Biochemist: Which surface of this Xanthobacter phage tail assembly protein does the nanobody cover?

The target sequence: MASTTITLDEPVLGHGGEIRTLTVREPKGHEFFEFGEPFSHARNPDGTIYSIEIDGVLKKYVAACVENAGEPELMRLCLADAMAVKDAVLGFFTGARLKNSAKSATS

The starting nanobody: QVQLQESGGGLVQPGGSLRLSCAASGFTFSKSSMRWYRQAPGEEREFVAFINSSGKVTNYADSVKGRFTISRDNGKNTLYLQMNSLKPEDTAVYFCVAILDQIVPSWGQGTQVTVSS

Structure prediction before any mutation:
Amino acid sequence: MASTTITLDEPVLGHGGEIRTLTVREPKGHEFFEFGEPFSHARNPDGTIYSIEIDGVLKKYVAACVENAGEPELMRLCLADAMAVKDAVLGFFTGARLKNSAKSATS
Amino acid sequence: QVQLQESGGGLVQPGGSLRLSCAASGFTFSKSSMRWYRQAPGEEREFVAFINSSGKVTNYADSVKGRFTISRDNGKNTLYLQMNSLKPEDTAVYFCVAILDQIVPSWGQGTQVTVSS
């Protein structure tokens, strides 16, 4: 199972002492079925497509997938570190889609 | 038009090092996460490394952890892969990959890495 380690710019204090790194595991299939997509597609007026993050869903994945910190520690993250956690979670979803593209990507 | 061009591949002996580069153009590199994949003959492409847009968040396949380092220079629109302690199992074509708008993958042409005694 894949995981991402994040070195915090500003460590936070947990019950077991100072937390300097977070471990973010890949979401499980049953979590995807329960929580749903963390982003959706939207259309610009010129017809191009972009992604919109779904914050309520993303929060559920952050809570489930950060292995060495709970909500109290997560609520104390500085902005840069919180964005890094979000990027790690979203990275697993884009990676999963890319894995399907990699299997079907032929020249 | 998105372009990704890998370079730095070659022939190296086991235990050696190589540094791959990927020059990017045609999109906002500094706002995109980037990945390295590789493909050995007769196999599917496999994930090697991930880096987020700022470079702060990285992730690696277990087979390369501790030996490979992904990095980026957003001022030069260039992605890197430092490959140390190379093994014959690392022999593959290495691709850089961008996912535009978190949806649309764009692949480079690849650079060959061969690790042989």

Structural biologist: Mainly a helical face running from target Asp81 to Ala102, plus nearby strands carrying Thr7, His41 and Ser51. The binder's CDR2 lies by the start of that face, its CDR1 Arg35 meets the middle, and its CDR3 reaches across to the strands. Numbering is sequential along each chain, not an antibody scheme. All structures and outcomes here are computed, and none is measured.

Biochemist: What does V97L+I99L in CDR3 do?

Structural biologist: It is predicted to diminish binding sharply. Binder Val97 and Ile99 both rest against target Leu98, and Ile99 also against Thr94. The mutant has no reliable pose, so I can only suggest that leucine's different branching fits poorly at one site or both.

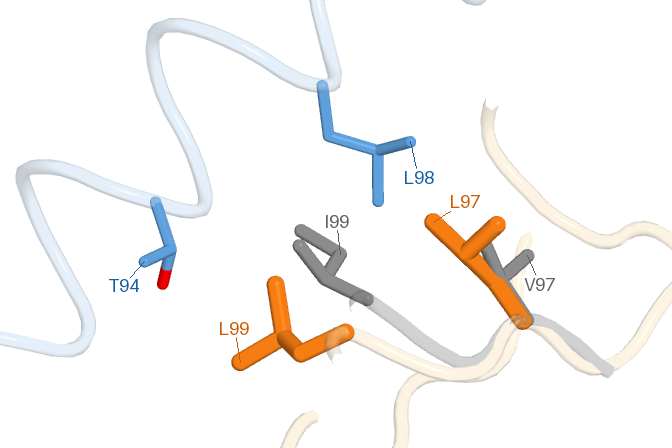
V97L+I99L laid onto the earlier pose near target Thr94 and Leu98, with old side chains gray, new ones orange and target residues blue. Each close-up shows one of several predicted models, with close polar atoms joined by dashes; the description keeps to bonds found in a majority of the models.

Biochemist: And N52S+D101E, in CDR2 and CDR3?

Structural biologist: That pair is expected to help, and becomes the running best. Binder Ser52 still touches target Asp87 but loses asparagine's hydrogen bond. Glu101 keeps the contacts with target Tyr50 and Ser51, reaches Ile49 and adds hydrogen bonds to Ser51. Its extra length may be what pays, though neither substitution is seen alone.

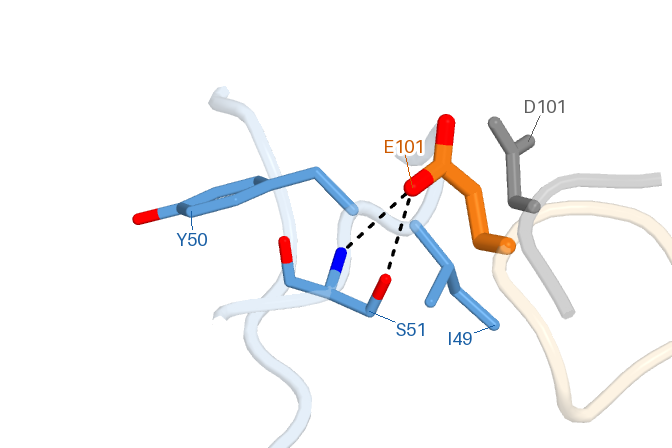
D101E beside target Ile49, Tyr50 and Ser51.

Biochemist: How does R35L+K56S+N59L fare?

Structural biologist: It is predicted to destabilize the complex severely. Binder Arg35 normally hydrogen-bonds to target Gly91 and Thr94, Lys56 forms salt bridges with Asp9 and Asp81, and Asn59 bonds to Ser3 and Thr4. The replacements are poorly suited to those jobs, and no dependable pose emerges.

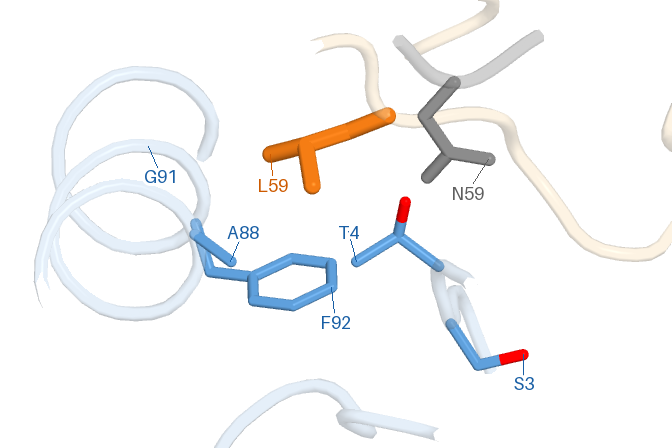
N59L near target Ser3, Thr4, Ala88, Gly91 and Phe92.

Biochemist: What about N59M+I99E+Q102L?

Structural biologist: This is predicted to boost binding, and all three substitutions carry forward. Binder Met59 trades asparagine's hydrogen bonds for packing against target Thr4, Ala88, Gly91 and Phe92. Glu99 gains a hydrogen bond to target Thr94, while Leu102 keeps glutamine's contacts with Phe39 and Thr94 and adds Ser51 and Leu90. Covering two largely nonpolar patches plausibly helps, but the credit is shared.

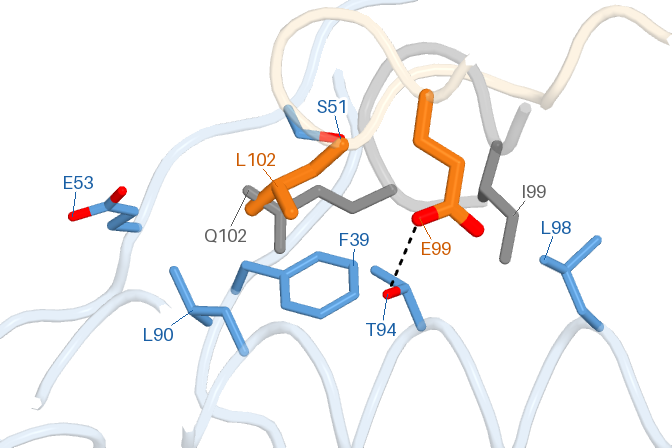
Q102L and I99E with target Phe39, Ser51, Leu90, Thr94 and Leu98.

Biochemist: Suppose we take R35F alone, in CDR1.

Structural biologist: Expect it to hurt badly. The ring lies against target Thr94, Gly95 and Leu98, but arginine's hydrogen bonds to the Gly91 backbone and Thr94 vanish, as does binder Glu99's bond to Thr94. Packing apparently cannot replace that polar network.

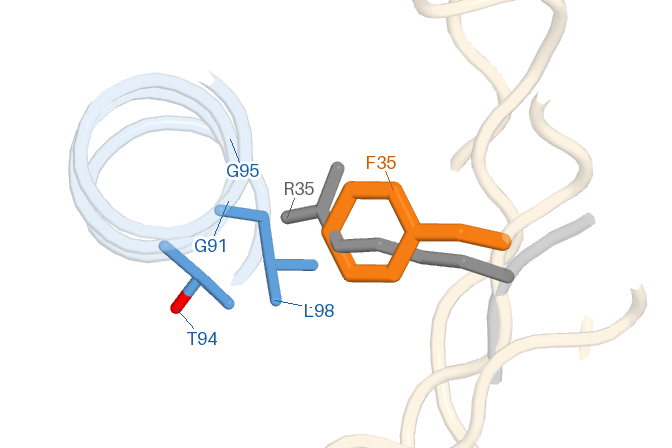
R35F beside target Gly91, Thr94, Gly95 and Leu98.

Biochemist: And R35N+E101L+P105M?

Structural biologist: The combination is predicted to be very harmful, and its pose is uncertain. Asparagine may be too short to make binder Arg35's bonds. In the running best, Glu101 only grazes target Ser51 and Pro105 touches Leu98; what their replacements contribute is unclear.

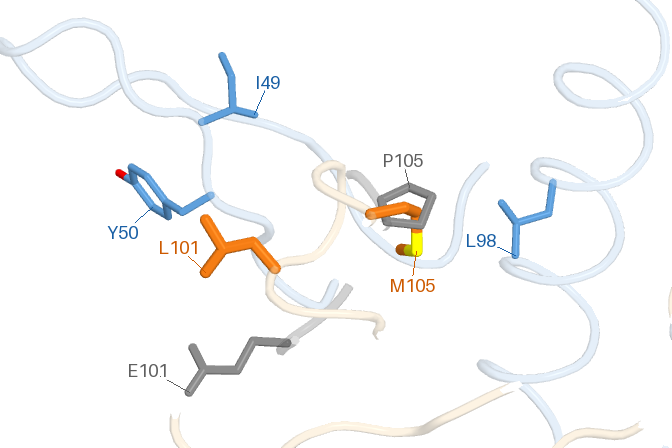
E101L and P105M laid onto the earlier pose near target Ile49, Tyr50 and Leu98.

Biochemist: What happens with F50T+M59Y in CDR2?

Structural biologist: Predicted binding diminishes steeply, with no trustworthy pose. Binder Phe50 and Met59 both cover target Gly91, whose lack of a side chain allows a close approach to the helix. Threonine may leave a gap there, or tyrosine may fit less well than flexible methionine.

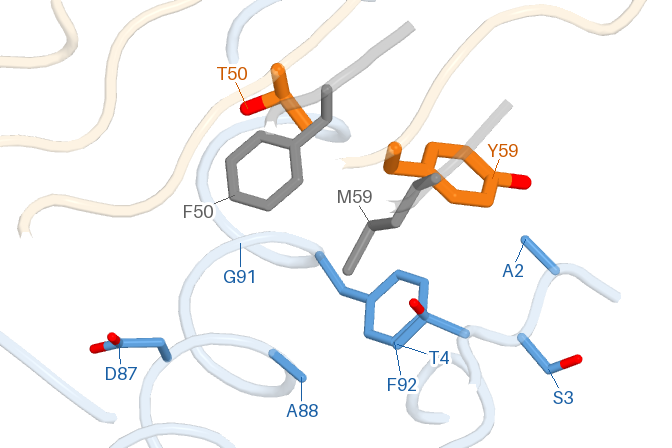
M59Y and F50T near target Thr4, Asp87, Ala88, Gly91 and Phe92.

Biochemist: What does E99D do in CDR3?

Structural biologist: It is expected to hurt. Binder Glu99 hydrogen-bonds to target Thr94 and leans on Leu98, whereas aspartate scarcely reaches Thr94. The charge is the same, so the missing methylene suggests that reach matters.

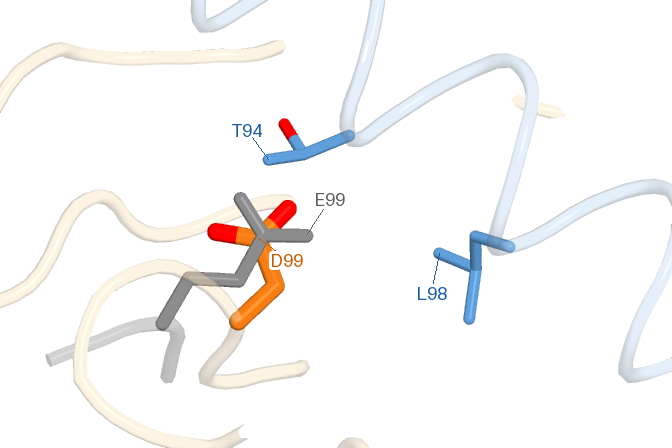
E99D beside target Thr94 and Leu98.

Biochemist: How about F50I+E99S+L102V?

Structural biologist: A large destabilization of the complex is predicted, and the binder cannot be placed with confidence. All three side chains shrink, which could weaken binder position 50's cover of target Gly91, position 99's bond to Thr94, and position 102's fit against Phe39 and Leu90.

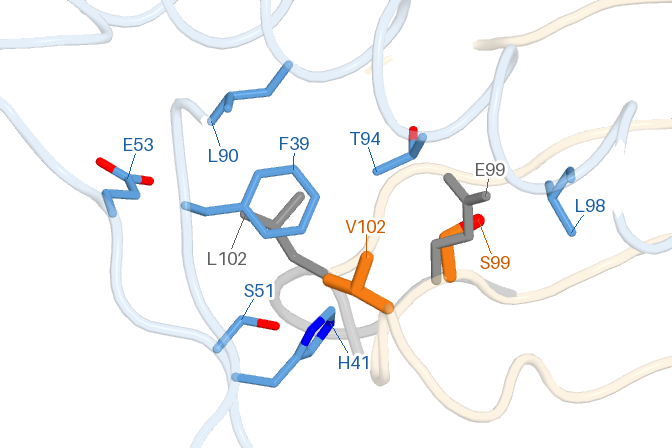
L102V and E99S laid onto the earlier pose near target Phe39, Ser51, Leu90, Thr94 and Leu98.

Biochemist: And R35N+K56Q?

Structural biologist: This is expected to hurt greatly, again without a settled pose. Both positive side chains become neutral, and glutamine cannot form binder Lys56's salt bridges with target Asp9 and Asp81. Since Arg35 goes too, the lysine's share of the loss is unknown.

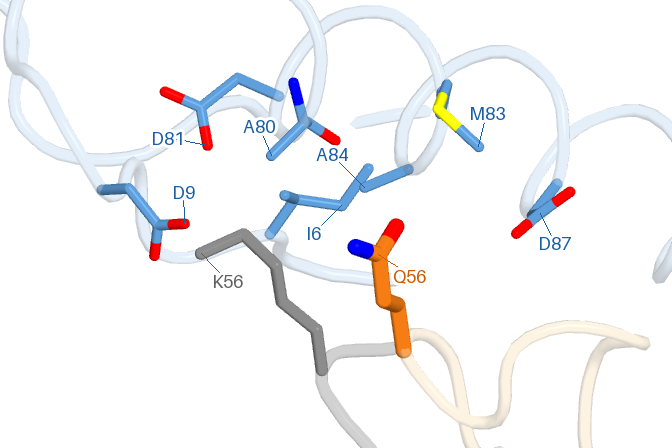
K56Q near target Asp9, Asp81 and Ala84.

Biochemist: Where does M59W+L102D land?

Structural biologist: It is predicted to be highly harmful. Binder Trp59 touches the same target residues as methionine. Asp102 keeps target Phe39 and gains a salt bridge with Arg97, but loses Ser51, Leu90 and Thr94 and sits near negatively charged Glu37. Repulsion and lost packing may outweigh the bridge, though tryptophan's bulk could also matter.

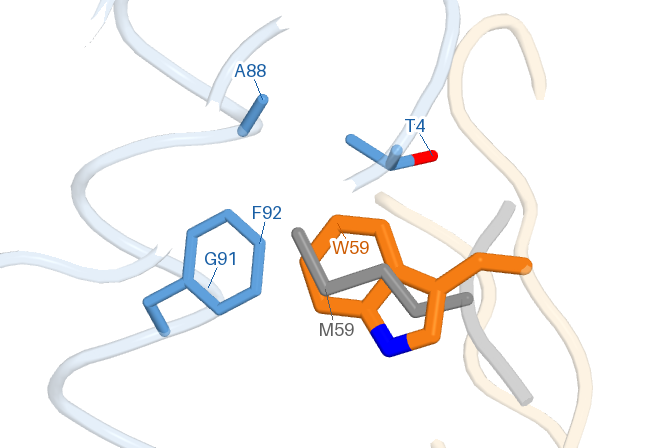
M59W against target Thr4, Ala88, Gly91 and Phe92.

Biochemist: What of P105F, toward the end of CDR3?

Structural biologist: It is predicted to stabilize the complex, and becomes the running best. Proline touches only target Leu98, while phenylalanine spans Leu98 and Thr94. Binder Glu101 also regains hydrogen bonds to target Ser51. The gain could come from the ring, from freeing the backbone of proline's constraint, or both.

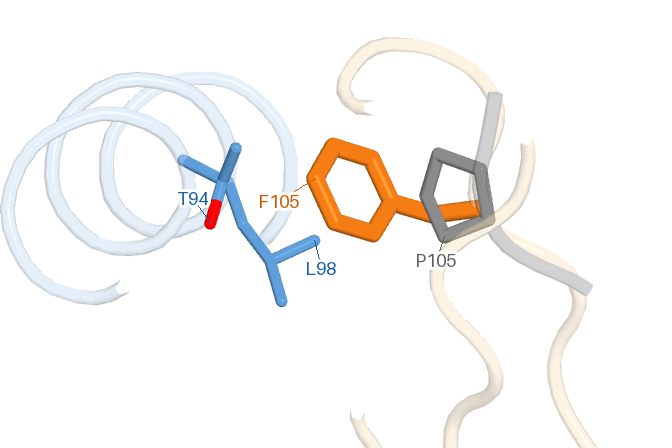
P105F beside target Thr94 and Leu98.

Biochemist: And F105I at that same position?

Structural biologist: It is predicted to be harmless, with no clear gain, so Phe105 stays. Isoleucine makes no lasting target contact, but binder Val104 now meets target Leu98, and Glu101's backbone bonds to His41. The loop seems able to compensate for losing the ring.

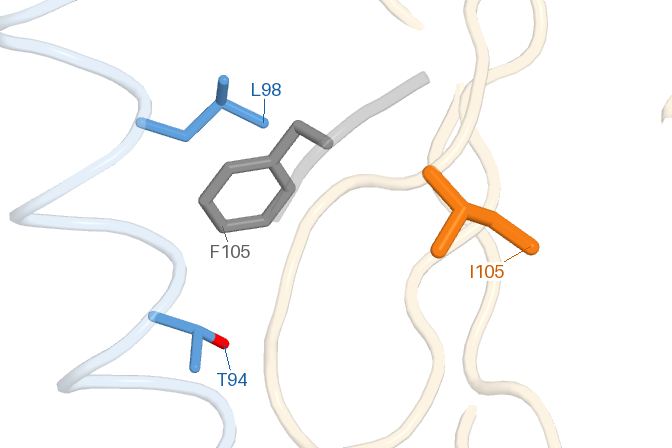
F105I near target Thr94 and Leu98.

Biochemist: What does F50Y+F105V give?

Structural biologist: Predicted binding is essentially unchanged, and the running best stands. Binder Tyr50 covers target Gly91 as phenylalanine does, suggesting room for a hydroxyl. Val105 gives up steady contact with target Thr94 and Leu98, and binder Val104 again steps in at Leu98.

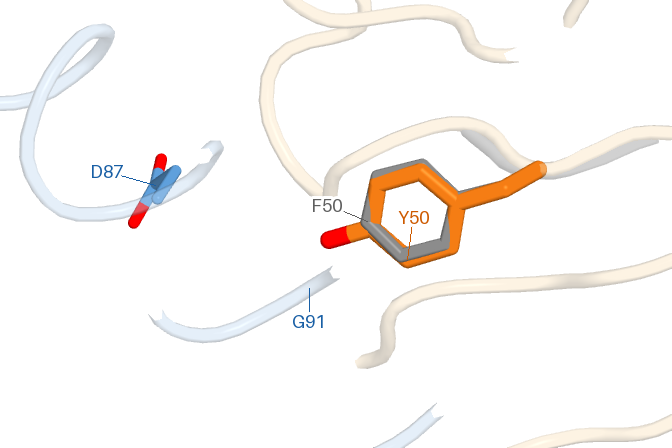
F50Y beside target Asp87 and Gly91.

Biochemist: How does R35L do by itself?

Structural biologist: It is predicted to diminish binding greatly. Leucine nestles against target Thr94 and Leu98 but cannot supply arginine's hydrogen bonds to Gly91 and Thr94. Together with R35F, this suggests that the site needs a hydrogen-bond donor more than a greasy surface.

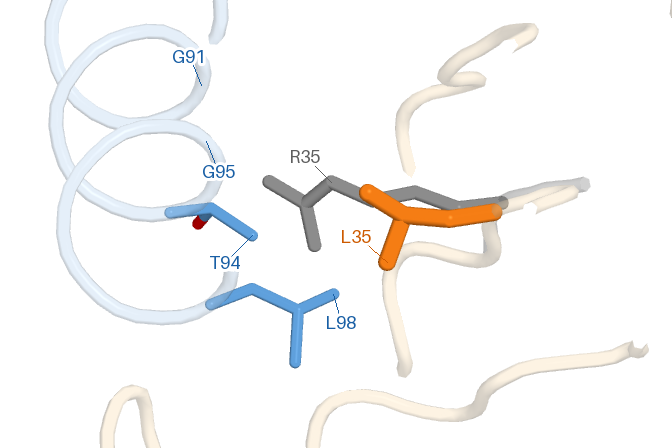
R35L beside target Gly91, Thr94, Gly95 and Leu98.

Biochemist: And R35E+V57I+I103H, across all three CDRs?

Structural biologist: The complex is predicted to be strongly destabilized, with no convincing pose. Glutamate reverses binder Arg35's charge and cannot donate its hydrogen bonds, which may be enough. That obscures the effects of enlarging Val57, against target Ile6, Ala84 and Ala88, and of replacing Ile103, against His41.

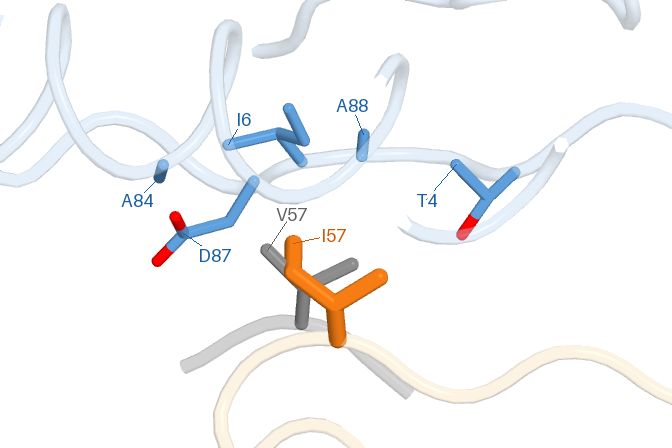
V57I near target Ile6, Ala84 and Ala88.

Biochemist: What about E101P+F105L in CDR3?

Structural biologist: Those are expected to hurt a great deal. Binder Pro101 keeps a backbone bond to target Ser51 and packs against Phe39 and Leu90, but glutamate's side-chain bonds disappear, and Leu102 loses Ser51 and Thr94. Leu105 has no steady contact. Since position 105 tolerates isoleucine and valine, proline distorting the loop seems the likelier cause.

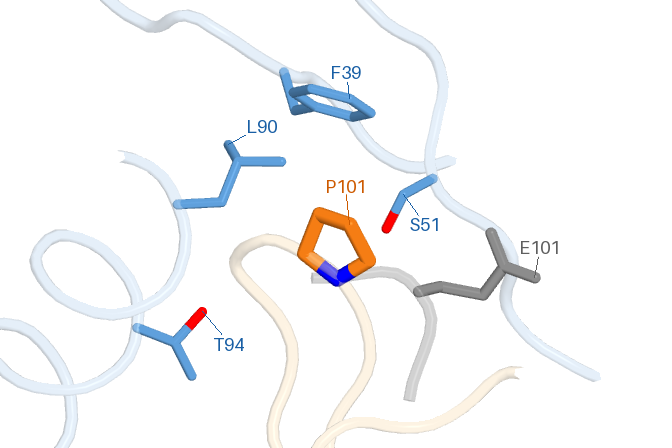
E101P with target Phe39, Ser51, Leu90 and Thr94, the old binder laid onto the new pose.

Biochemist: And L102F?

Structural biologist: It is expected neither to help nor to hurt, so Leu102 remains. The ring keeps target Phe39, Ser51 and Thr94 and adds Glu53 and Leu90, while binder Glu101 loses a hydrogen bond to Ser51. Those changes may cancel.

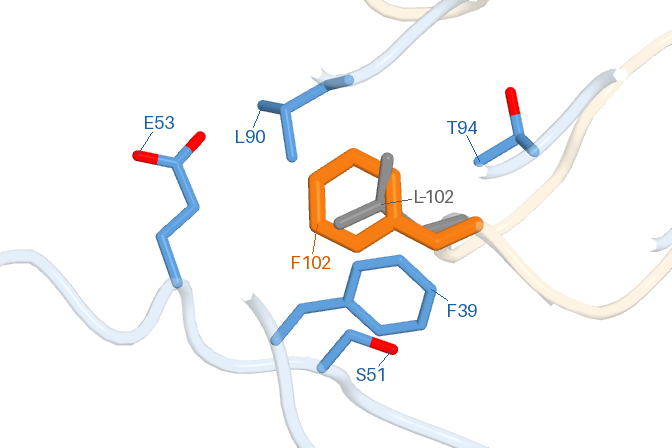
L102F among target Phe39, Ser51, Glu53, Leu90 and Thr94.

Biochemist: What is the outcome for M59N+E101D+L102I?

Structural biologist: A large drop in binding is predicted. Binder Asn59 keeps target Thr4 and Phe92 but uncovers Ala88 and Gly91. Asp101 still bonds to target Ser51, but loses the bond to its backbone and the contact with Tyr50. Ile102 matches leucine's contacts, so the two shortened side chains are the likelier causes.

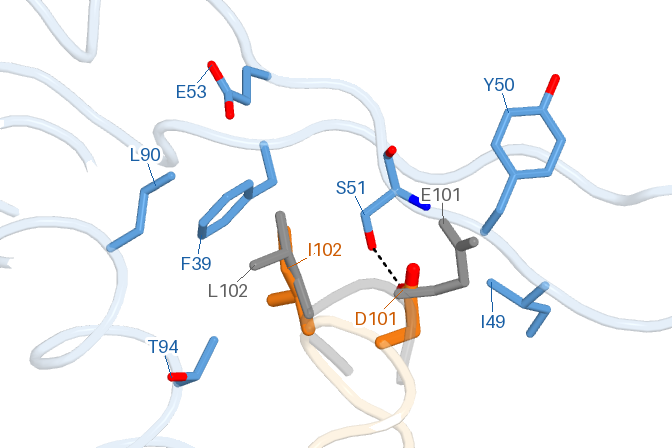
L102I and E101D near target Phe39, Tyr50, Ser51 and Thr94.

Biochemist: Which design is best overall?

Structural biologist: The one carrying N52S+N59M+I99E+D101E+Q102L+P105F. It is predicted to bind far better than the start, with a confidently modelled interface.

Its sequence: QVQLQESGGGLVQPGGSLRLSCAASGFTFSKSSMRWYRQAPGEEREFVAFISSSGKVTMYADSVKGRFTISRDNGKNTLYLQMNSLKPEDTAVYFCVAELELIVFSWGQGTQVTVSS

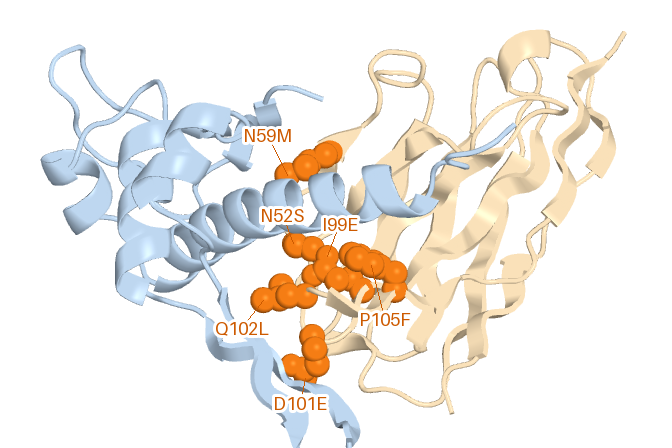
The whole final complex, with the target pale blue, the binder pale orange and side chains that differ from the start as orange spheres.

Biochemist: So what does this target want from a binder?

Structural biologist: The predictions favor a polar anchor flanked by nonpolar packing. The clearest case is binder Arg35, bonding to target Gly91 and Thr94, supported by Glu99, which is long enough to reach Thr94.

Other preferences rest largely on combined substitutions. In CDR2, they are an aromatic ring at binder position 50 over target Gly91, methionine at 59 against Ala88 and Phe92, and lysine at 56 facing Asp9 and Asp81. In CDR3, they are glutamate at binder position 101 for target Ser51, and leucine or phenylalanine at 102 against Phe39. Position 105 is more forgiving: phenylalanine improves on proline, and isoleucine or valine does about as well. Framework Tyr37 and Trp107 cover target Leu98 and Ala102, but are never varied.

The predictions argue against replacing binder Arg35 or shortening Glu99 and, less certainly, against proline at 101, a negative charge at 102, or bulky aromatics at 59.